Designing a minibinder against the oxidoreductase YwqN

The surface this binder covers consists of a long, proline-rich loop, one face of a helix, and the turn leading from that helix into a strand. It belongs to YwqN, a putative NAD(P)H-dependent FMN-containing oxidoreductase from Eubacteriales.

Target sequence: MKKYIIITGSPRKEGNSDNIATQCESQLKKAGFEVEIFRIEDKEIGSCQACEHCKTHDGCVQKDDASAVIEELKHCAGAVFVAPIYFGNVPGTCKVLTDRFYSMFNPAKGMATPDPAKKLGIVLTCGGSPEEAVRPAGEFINTCFALAGFGDHKTLVFPGENPKDAFAGNADYQKQVAELGKWLAE

Starting binder: GKEKHIEIFVKFLKIYATLMGLSQEDIDYFGRELKKALEKAKEKDFPALFEKYKELVIEKAKQ

The predicted pose of the binder on its target:
């Protein structure tokens, strides 16, 4: 069974990020994928300690929820990352997780070979910020996931999403997520 | 198609070269050389060419 990992970075339960993730999960399951939702807020993730262990050994020395999902990301069929943009970037807990992605780079062994079939969907919600101000956060996320060989990606930016239930009331954004789900399942 | 896949592999090599600490000049050089090689190759051979150029990046980083 091919598996998708959906990572959400919102501190708000059942808010826009969770509703987007639930729609993606439903679509991917209908397409025959196994799906795991990894809510960063619910996990035990230690900060990178800058110890450099992962540069001379296989993987990170810390064995927590971050090391577990990183191992799954190396072997999954694709992924979705969903997060709000607060003050110009994803929430700080997302950065704590992506710092741990550095463990996928080994100077002697390199990083994963790109796989064009291993897709990454990125969905970023924001308030009034213009899309151009938000897209760099998406490019950073994409670069982090590249370490696990996610060769192709699409990024959606949804302004006007400060209210907790804004996505549930936005048929156009729901349609765009449906199109993303179709592309992920191709 | 082939052109999109070339862009993907070149982007990844540049990410790798950046993480290895190469200068921007060297990053761009290896990107151009991989692109030329991929343009002449079949898509089934892209992973092997990527690995070849990754080894060249490693060798350059030791200098």

The binder has 63 residues and meets the target with helices 1 and 3. Every target residue discussed here is numbered above 100, and all lower numbers belong to the binder. All structures and effects on binding are computed predictions, not laboratory measurements.

1. On binder helix 1, Phe9 rests against the target's Pro114 and Pro116, while Lys11 only grazes Asn142 and His153. What happens when F9L and K11I are made together?

Result: The mutant ranks far worse than the starting design. It has no reliably predicted placement on the target, so contacts cannot explain the drop or assign it to either mutation.

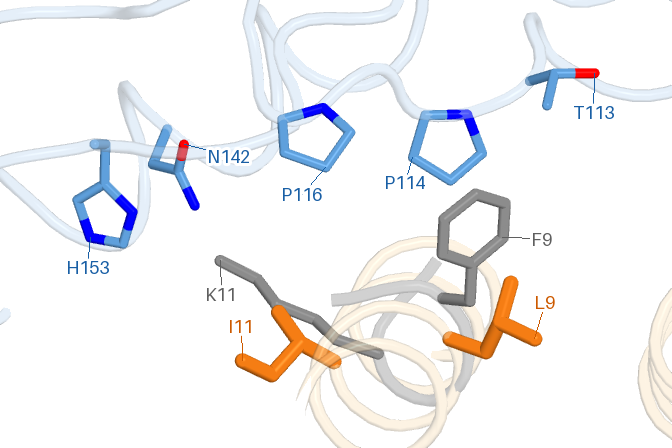
F9L and K11I near Pro114, Pro116, Asn142 and His153, with old side chains gray, new ones orange and target residues blue. Each close-up shows one of several predicted models, with close polar atoms joined by dashes; some don't hold up in repeat predictions, and the text doesn't count them.

2. The binder's Phe12 sits mid-interface, among Met111, Pro114, Ala146, Gly149, Phe150 and Gly151. How does F12Y, which adds a hydroxyl, fare?

Result: It scores below the starting design. Tyr12 hydrogen-bonds to the Phe150 backbone but loses Gly149, so the longer side chain may fit this turn less comfortably.

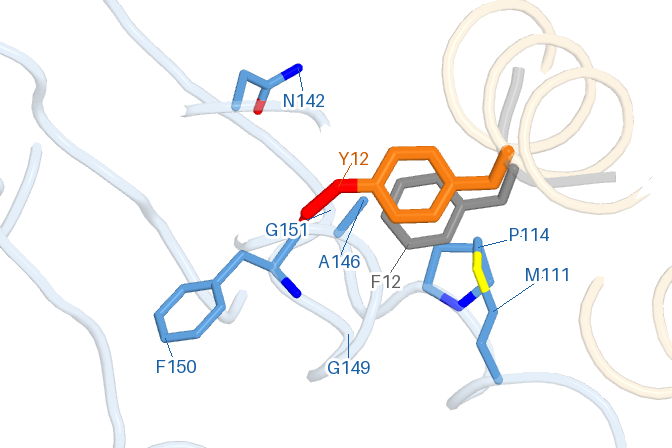
F12Y among target residues Met111, Ala146, Gly149 and Phe150.

3. Tyr16 touches the target's Phe105, Gly110 and Met111, and Phe50, on helix 3, touches Thr113 and Pro114. What do Y16Q and F50W do?

Result: The mutant ranks far better and becomes the best design so far, carrying both mutations forward. Gln16 gives up Phe105 but hydrogen-bonds to the Met111 backbone, while Trp50 spans Met111 through Pro114. Satisfying the loop's backbone and covering it with a broader ring could both help, though this pair cannot separate them.

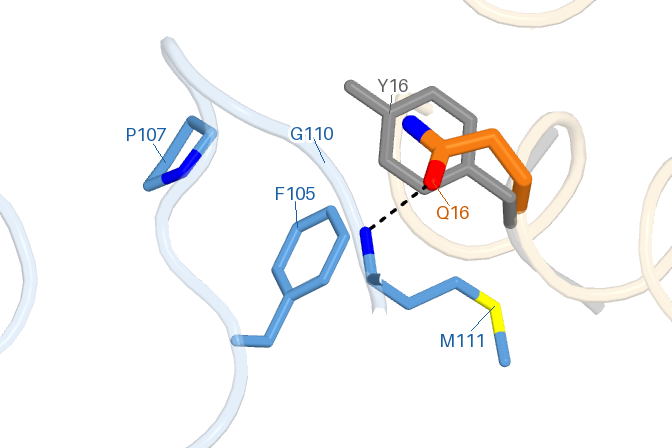
Y16Q beside target residues Phe105, Gly110 and Met111.

4. Lys4 forms a salt bridge with the target's Asp152, and Glu51 hydrogen-bonds to Thr113. What follows from K4M with E51A?

Result: The modelled interaction gets weaker. Met4 hardly reaches Asp152 and Ala51 makes no lasting contact, suggesting that at least one of the polar links is useful.

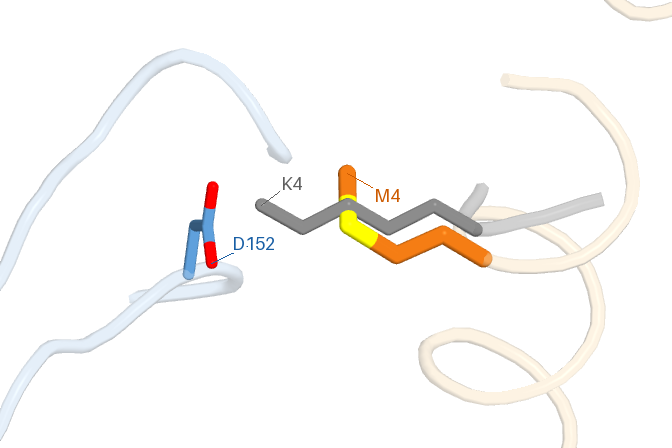
K4M beside the target's Asp152.

5. Phe12 now lies against Met111, Pro114, Ala146, Gly149 and Gly151. Where does F12L, still hydrophobic but no longer aromatic, rank?

Result: It ranks worse than the best design so far. Leu12 keeps Met111, Pro114 and Ala146 but loses the glycines. Hydrogen bonds gained by Lys4 and His5 apparently do not make up for lost contact here and nearby.

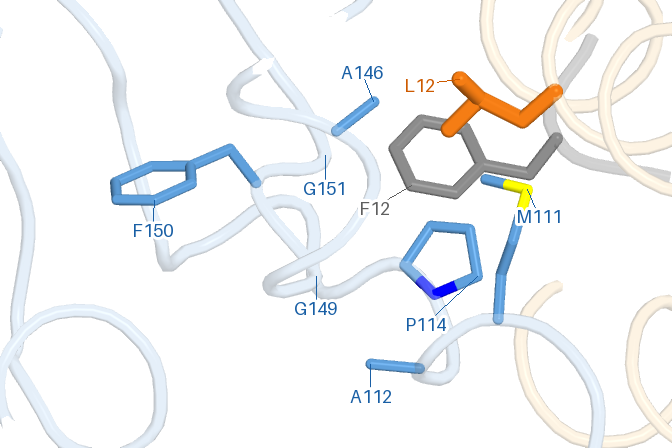
F12L among target residues Met111, Pro114, Ala146 and Gly151.

6. Ile8 leans on the target's Gly151 and Asp152, and Phe9 on Pro114 and Pro116. What is the effect of I8S with F9V?

Result: The pair is predicted to weaken binding. Ser8 hydrogen-bonds to the Gly151 backbone, but Val9 loses Pro116 and, among other shifts, Lys54 loses its bond to Met111. The smaller side chains probably cover too little surface.

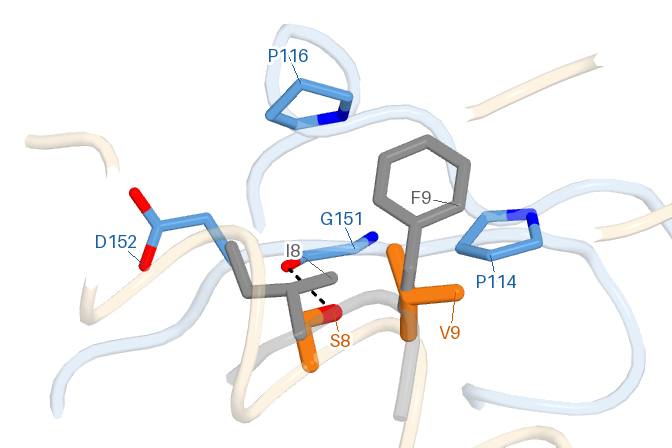
I8S and F9V near target residues Pro114, Pro116, Gly151 and Asp152.

7. The Phe12 ring reaches from the target's Met111 and Pro114 across to Gly151. What about the compact, branched side chain of F12V?

Result: This mutant is predicted to bind worse. Val12 touches only Pro114, and the bond from Lys54 to Met111 disappears. Valine seems too short to bridge the site.

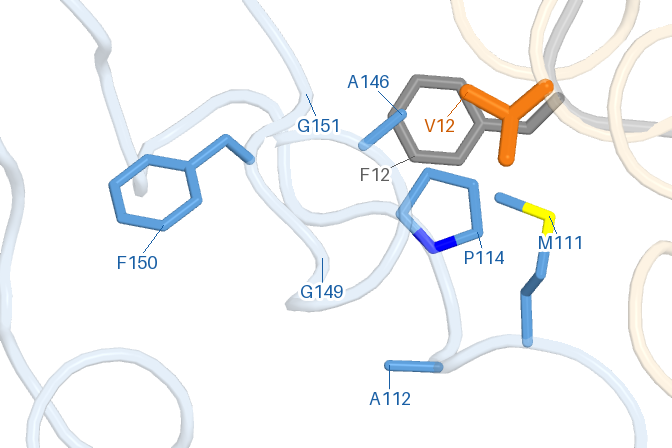
F12V among target residues Met111, Pro114 and Gly151.

8. Ile15 contacts the target's Met111, while Pro47 on helix 3 just brushes Thr113. How do I15V and P47I change things?

Result: Together they score below the best design so far. Val15 keeps Met111 and adds Thr143, and Ile47 settles against Thr113. These added contacts do not explain the decline.

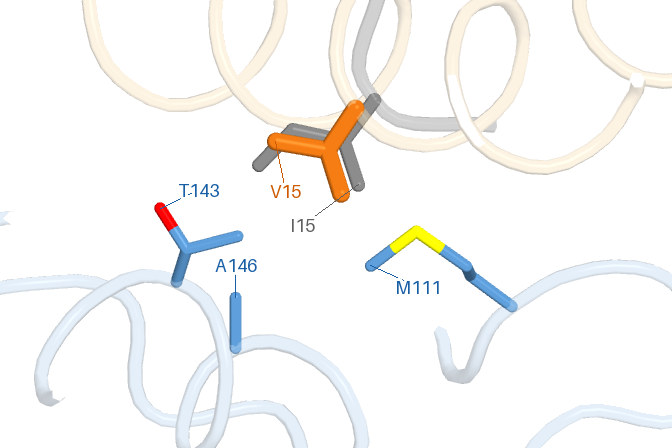
I15V near target residues Met111, Thr143 and Ala146.

9. Lys54, on helix 3, lies along Gly110 and hydrogen-bonds to the backbone of Lys109 and Met111. What does reversing its charge with K54E do?

Result: The modelled interaction gets weaker. Glu54 retains only a backbone bond to Met111. Lysine can donate hydrogen bonds to carbonyl oxygens and glutamate cannot, which may be why lysine suits this loop.

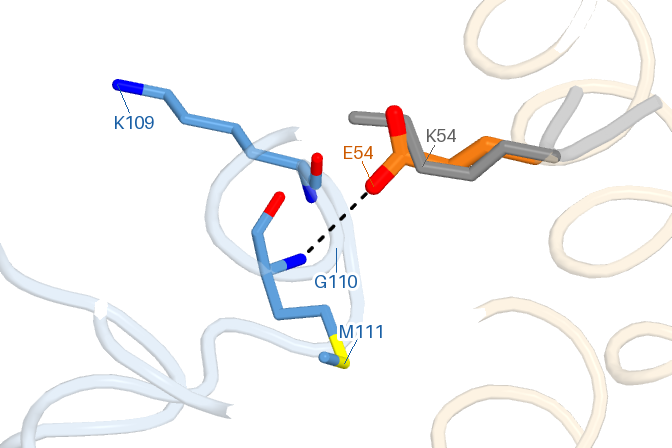
K54E beside target residues Lys109, Gly110 and Met111.

10. Ile15 makes a nonpolar contact with the target's Met111. What happens when I15Q puts an amide there?

Result: The ranking is about the same, and Ile15 stays. Gln15 still touches Met111 and adds a hydrogen bond to the Thr143 backbone, perhaps only repaying the cost of taking the amide out of water.

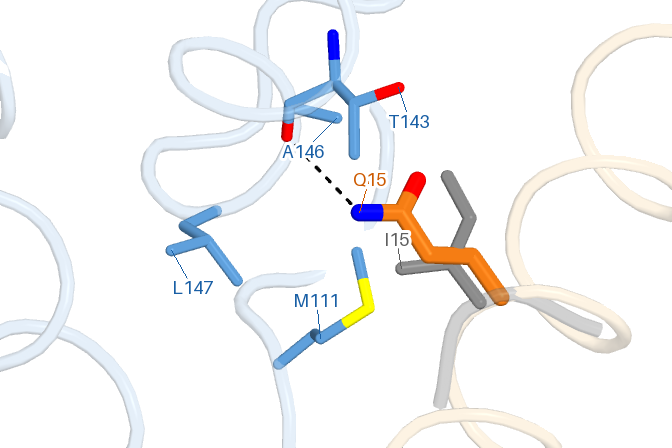
I15Q near target residues Met111, Thr143 and Leu147.

11. Ile8 lies over the target's Gly151 and Asp152. How does the same exchange, I8Q, fare here?

Result: It ranks worse. Gln8 keeps Gly151 and hydrogen-bonds to Asn142, and polar links appear elsewhere, but it leaves Asp152 and Phe12 loses Gly151. Nonpolar packing may be worth more here than those links.

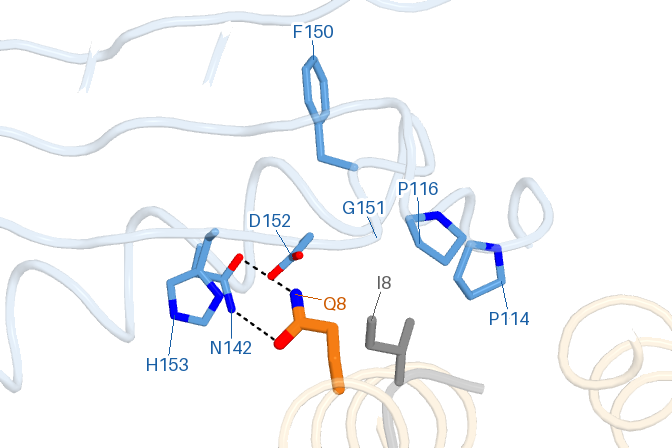
I8Q near target residues Asn142, Gly151 and Asp152.

12. Phe12 and Trp50 both touch Met111 and Pro114, and Trp50 also covers Ala112 and Thr113. What comes of combining F12Y with W50F?

Result: The mutant scores far below the best design so far. Tyr12 again bonds to the Phe150 backbone, while Phe50 loses Met111 and Ala112. F12Y alone costs less, although in the starting design, which suggests that the larger ring of Trp50 matters.

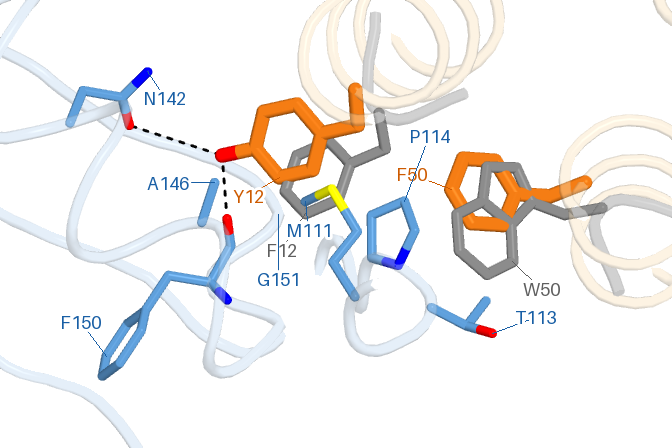
F12Y and W50F with target residues Met111, Thr113, Pro114 and Phe150.

13. Phe9 covers Pro114 and Pro116, beside Phe12 with its reach to Ala146, Gly149 and Gly151. What if F9W and F12V redistribute their bulk?

Result: Predicted binding is far worse. Trp9 adds Thr113, but Val12 touches only Met111 and Pro114. The drop exceeds that of F12V alone, so tryptophan appears to be a further burden in this combination.

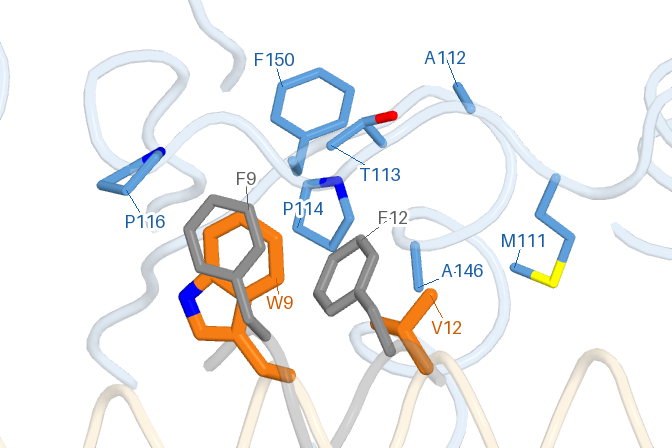
F9W and F12V near target residues Met111, Thr113, Pro114 and Pro116.

14. Glu51 hydrogen-bonds to the target's Thr113. What does shortening it by one carbon, E51D, do?

Result: The modelled interaction is essentially unchanged, and Glu51 is kept. Asp51 also bonds to Thr113, so either length seems able to deliver the carboxylate.

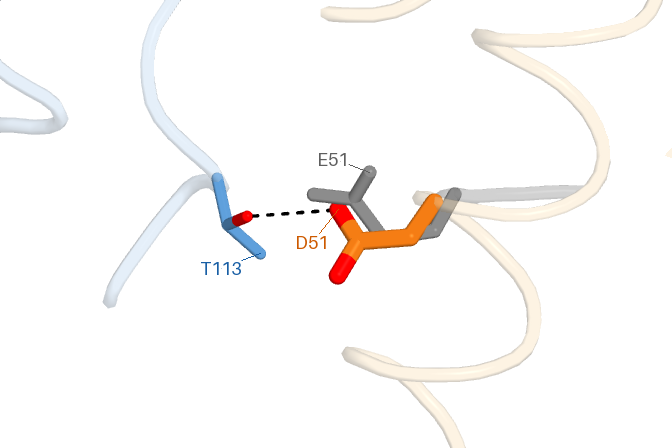
E51D beside the target's Thr113.

15. Phe12 meets Met111, Pro114, Ala146, Gly149 and Gly151 with a nonpolar ring. How does the small amide of F12N compare?

Result: It ranks better, and Asn12 joins Gln16 and Trp50 in the best design so far. Asn12 keeps Met111 and Pro114 and hydrogen-bonds to the Gly151 backbone. Lys11 also gains a salt bridge with Glu139, and Ile15 reaches Ala146. Asparagine plausibly ties the loop to the turn through a bond that leucine and valine cannot make, without tyrosine's bulk.

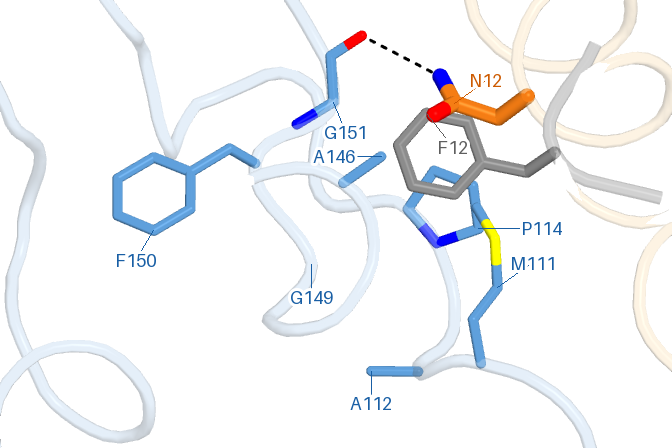
F12N among target residues Met111, Pro114, Ala146 and Gly151.

16. Further along helix 1, Met20 rests on the target's Phe105 and Pro107. What is the effect of M20V?

Result: The mutant ranks about level, so Met20 remains. Val20 only skims those residues, while the binder's Ile58 picks up Ala108. Either that compensates, or this outer contact contributes little.

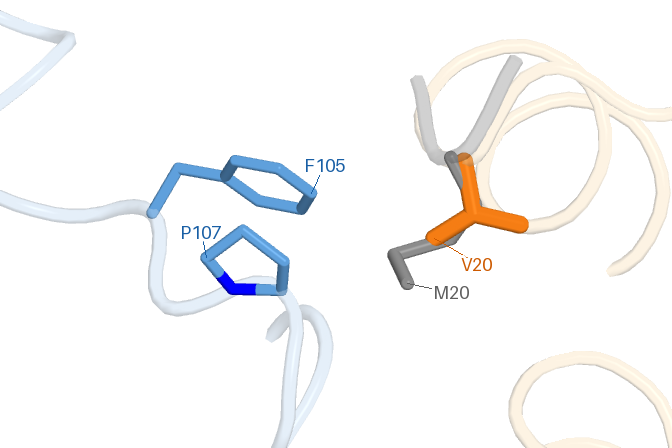
M20V beside target residues Phe105 and Pro107.

17. Lys11 pairs with Glu139 and touches His153, while Asn12 bonds to the Gly151 backbone. What do K11R and N12L do together?

Result: They are predicted to weaken binding and are not kept. Arg11 takes over the bond to Gly151 but leaves Glu139 and His153, and Leu12 contacts Met111, Pro114 and Ala146. The lost salt bridge, the lost asparagine or both could be responsible.

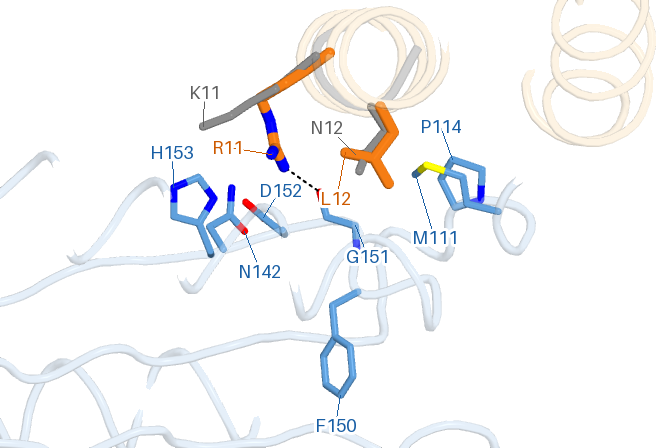
K11R and N12L near target residues Met111, Pro114, Gly151 and His153.

The best design overall carries F12N, Y16Q and F50W. It ranks far better than the start, and its interface is predicted with confidence.

Final binder: GKEKHIEIFVKNLKIQATLMGLSQEDIDYFGRELKKALEKAKEKDFPALWEKYKELVIEKAKQ

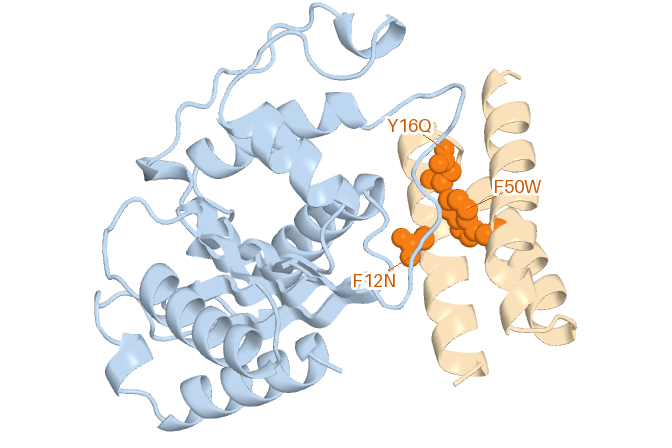
The final complex, with the target pale blue, the binder pale orange and the side chains changed by F12N, Y16Q and F50W as orange spheres.

What, then, does this target want from a binder? Along its long loop, the predictions favor broad rings and backbone hydrogen bonds: Trp50 over Met111 to Pro114, Phe9 against Pro114 and Pro116, and Gln16 and Lys54 bonding to the main chain. Near Gly151, they favor a small amide at binder position 12 beside a nonpolar Ile8, with Lys4 and Lys11 facing the acidic Asp152 and Glu139. The evidence is most direct for positions 8, 12 and 54, since the others change only in pairs. There is latitude for isoleucine or glutamine at 15, methionine or valine at 20, and either acid at 51.

The predictions disfavor tyrosine, leucine or valine at 12, glutamine at 8, glutamate at 54, and every tested pair that replaces Phe9. An extra hydrogen bond alone does not ensure better predicted binding, so choose polar side chains that reach the target's backbone while preserving the packing around them.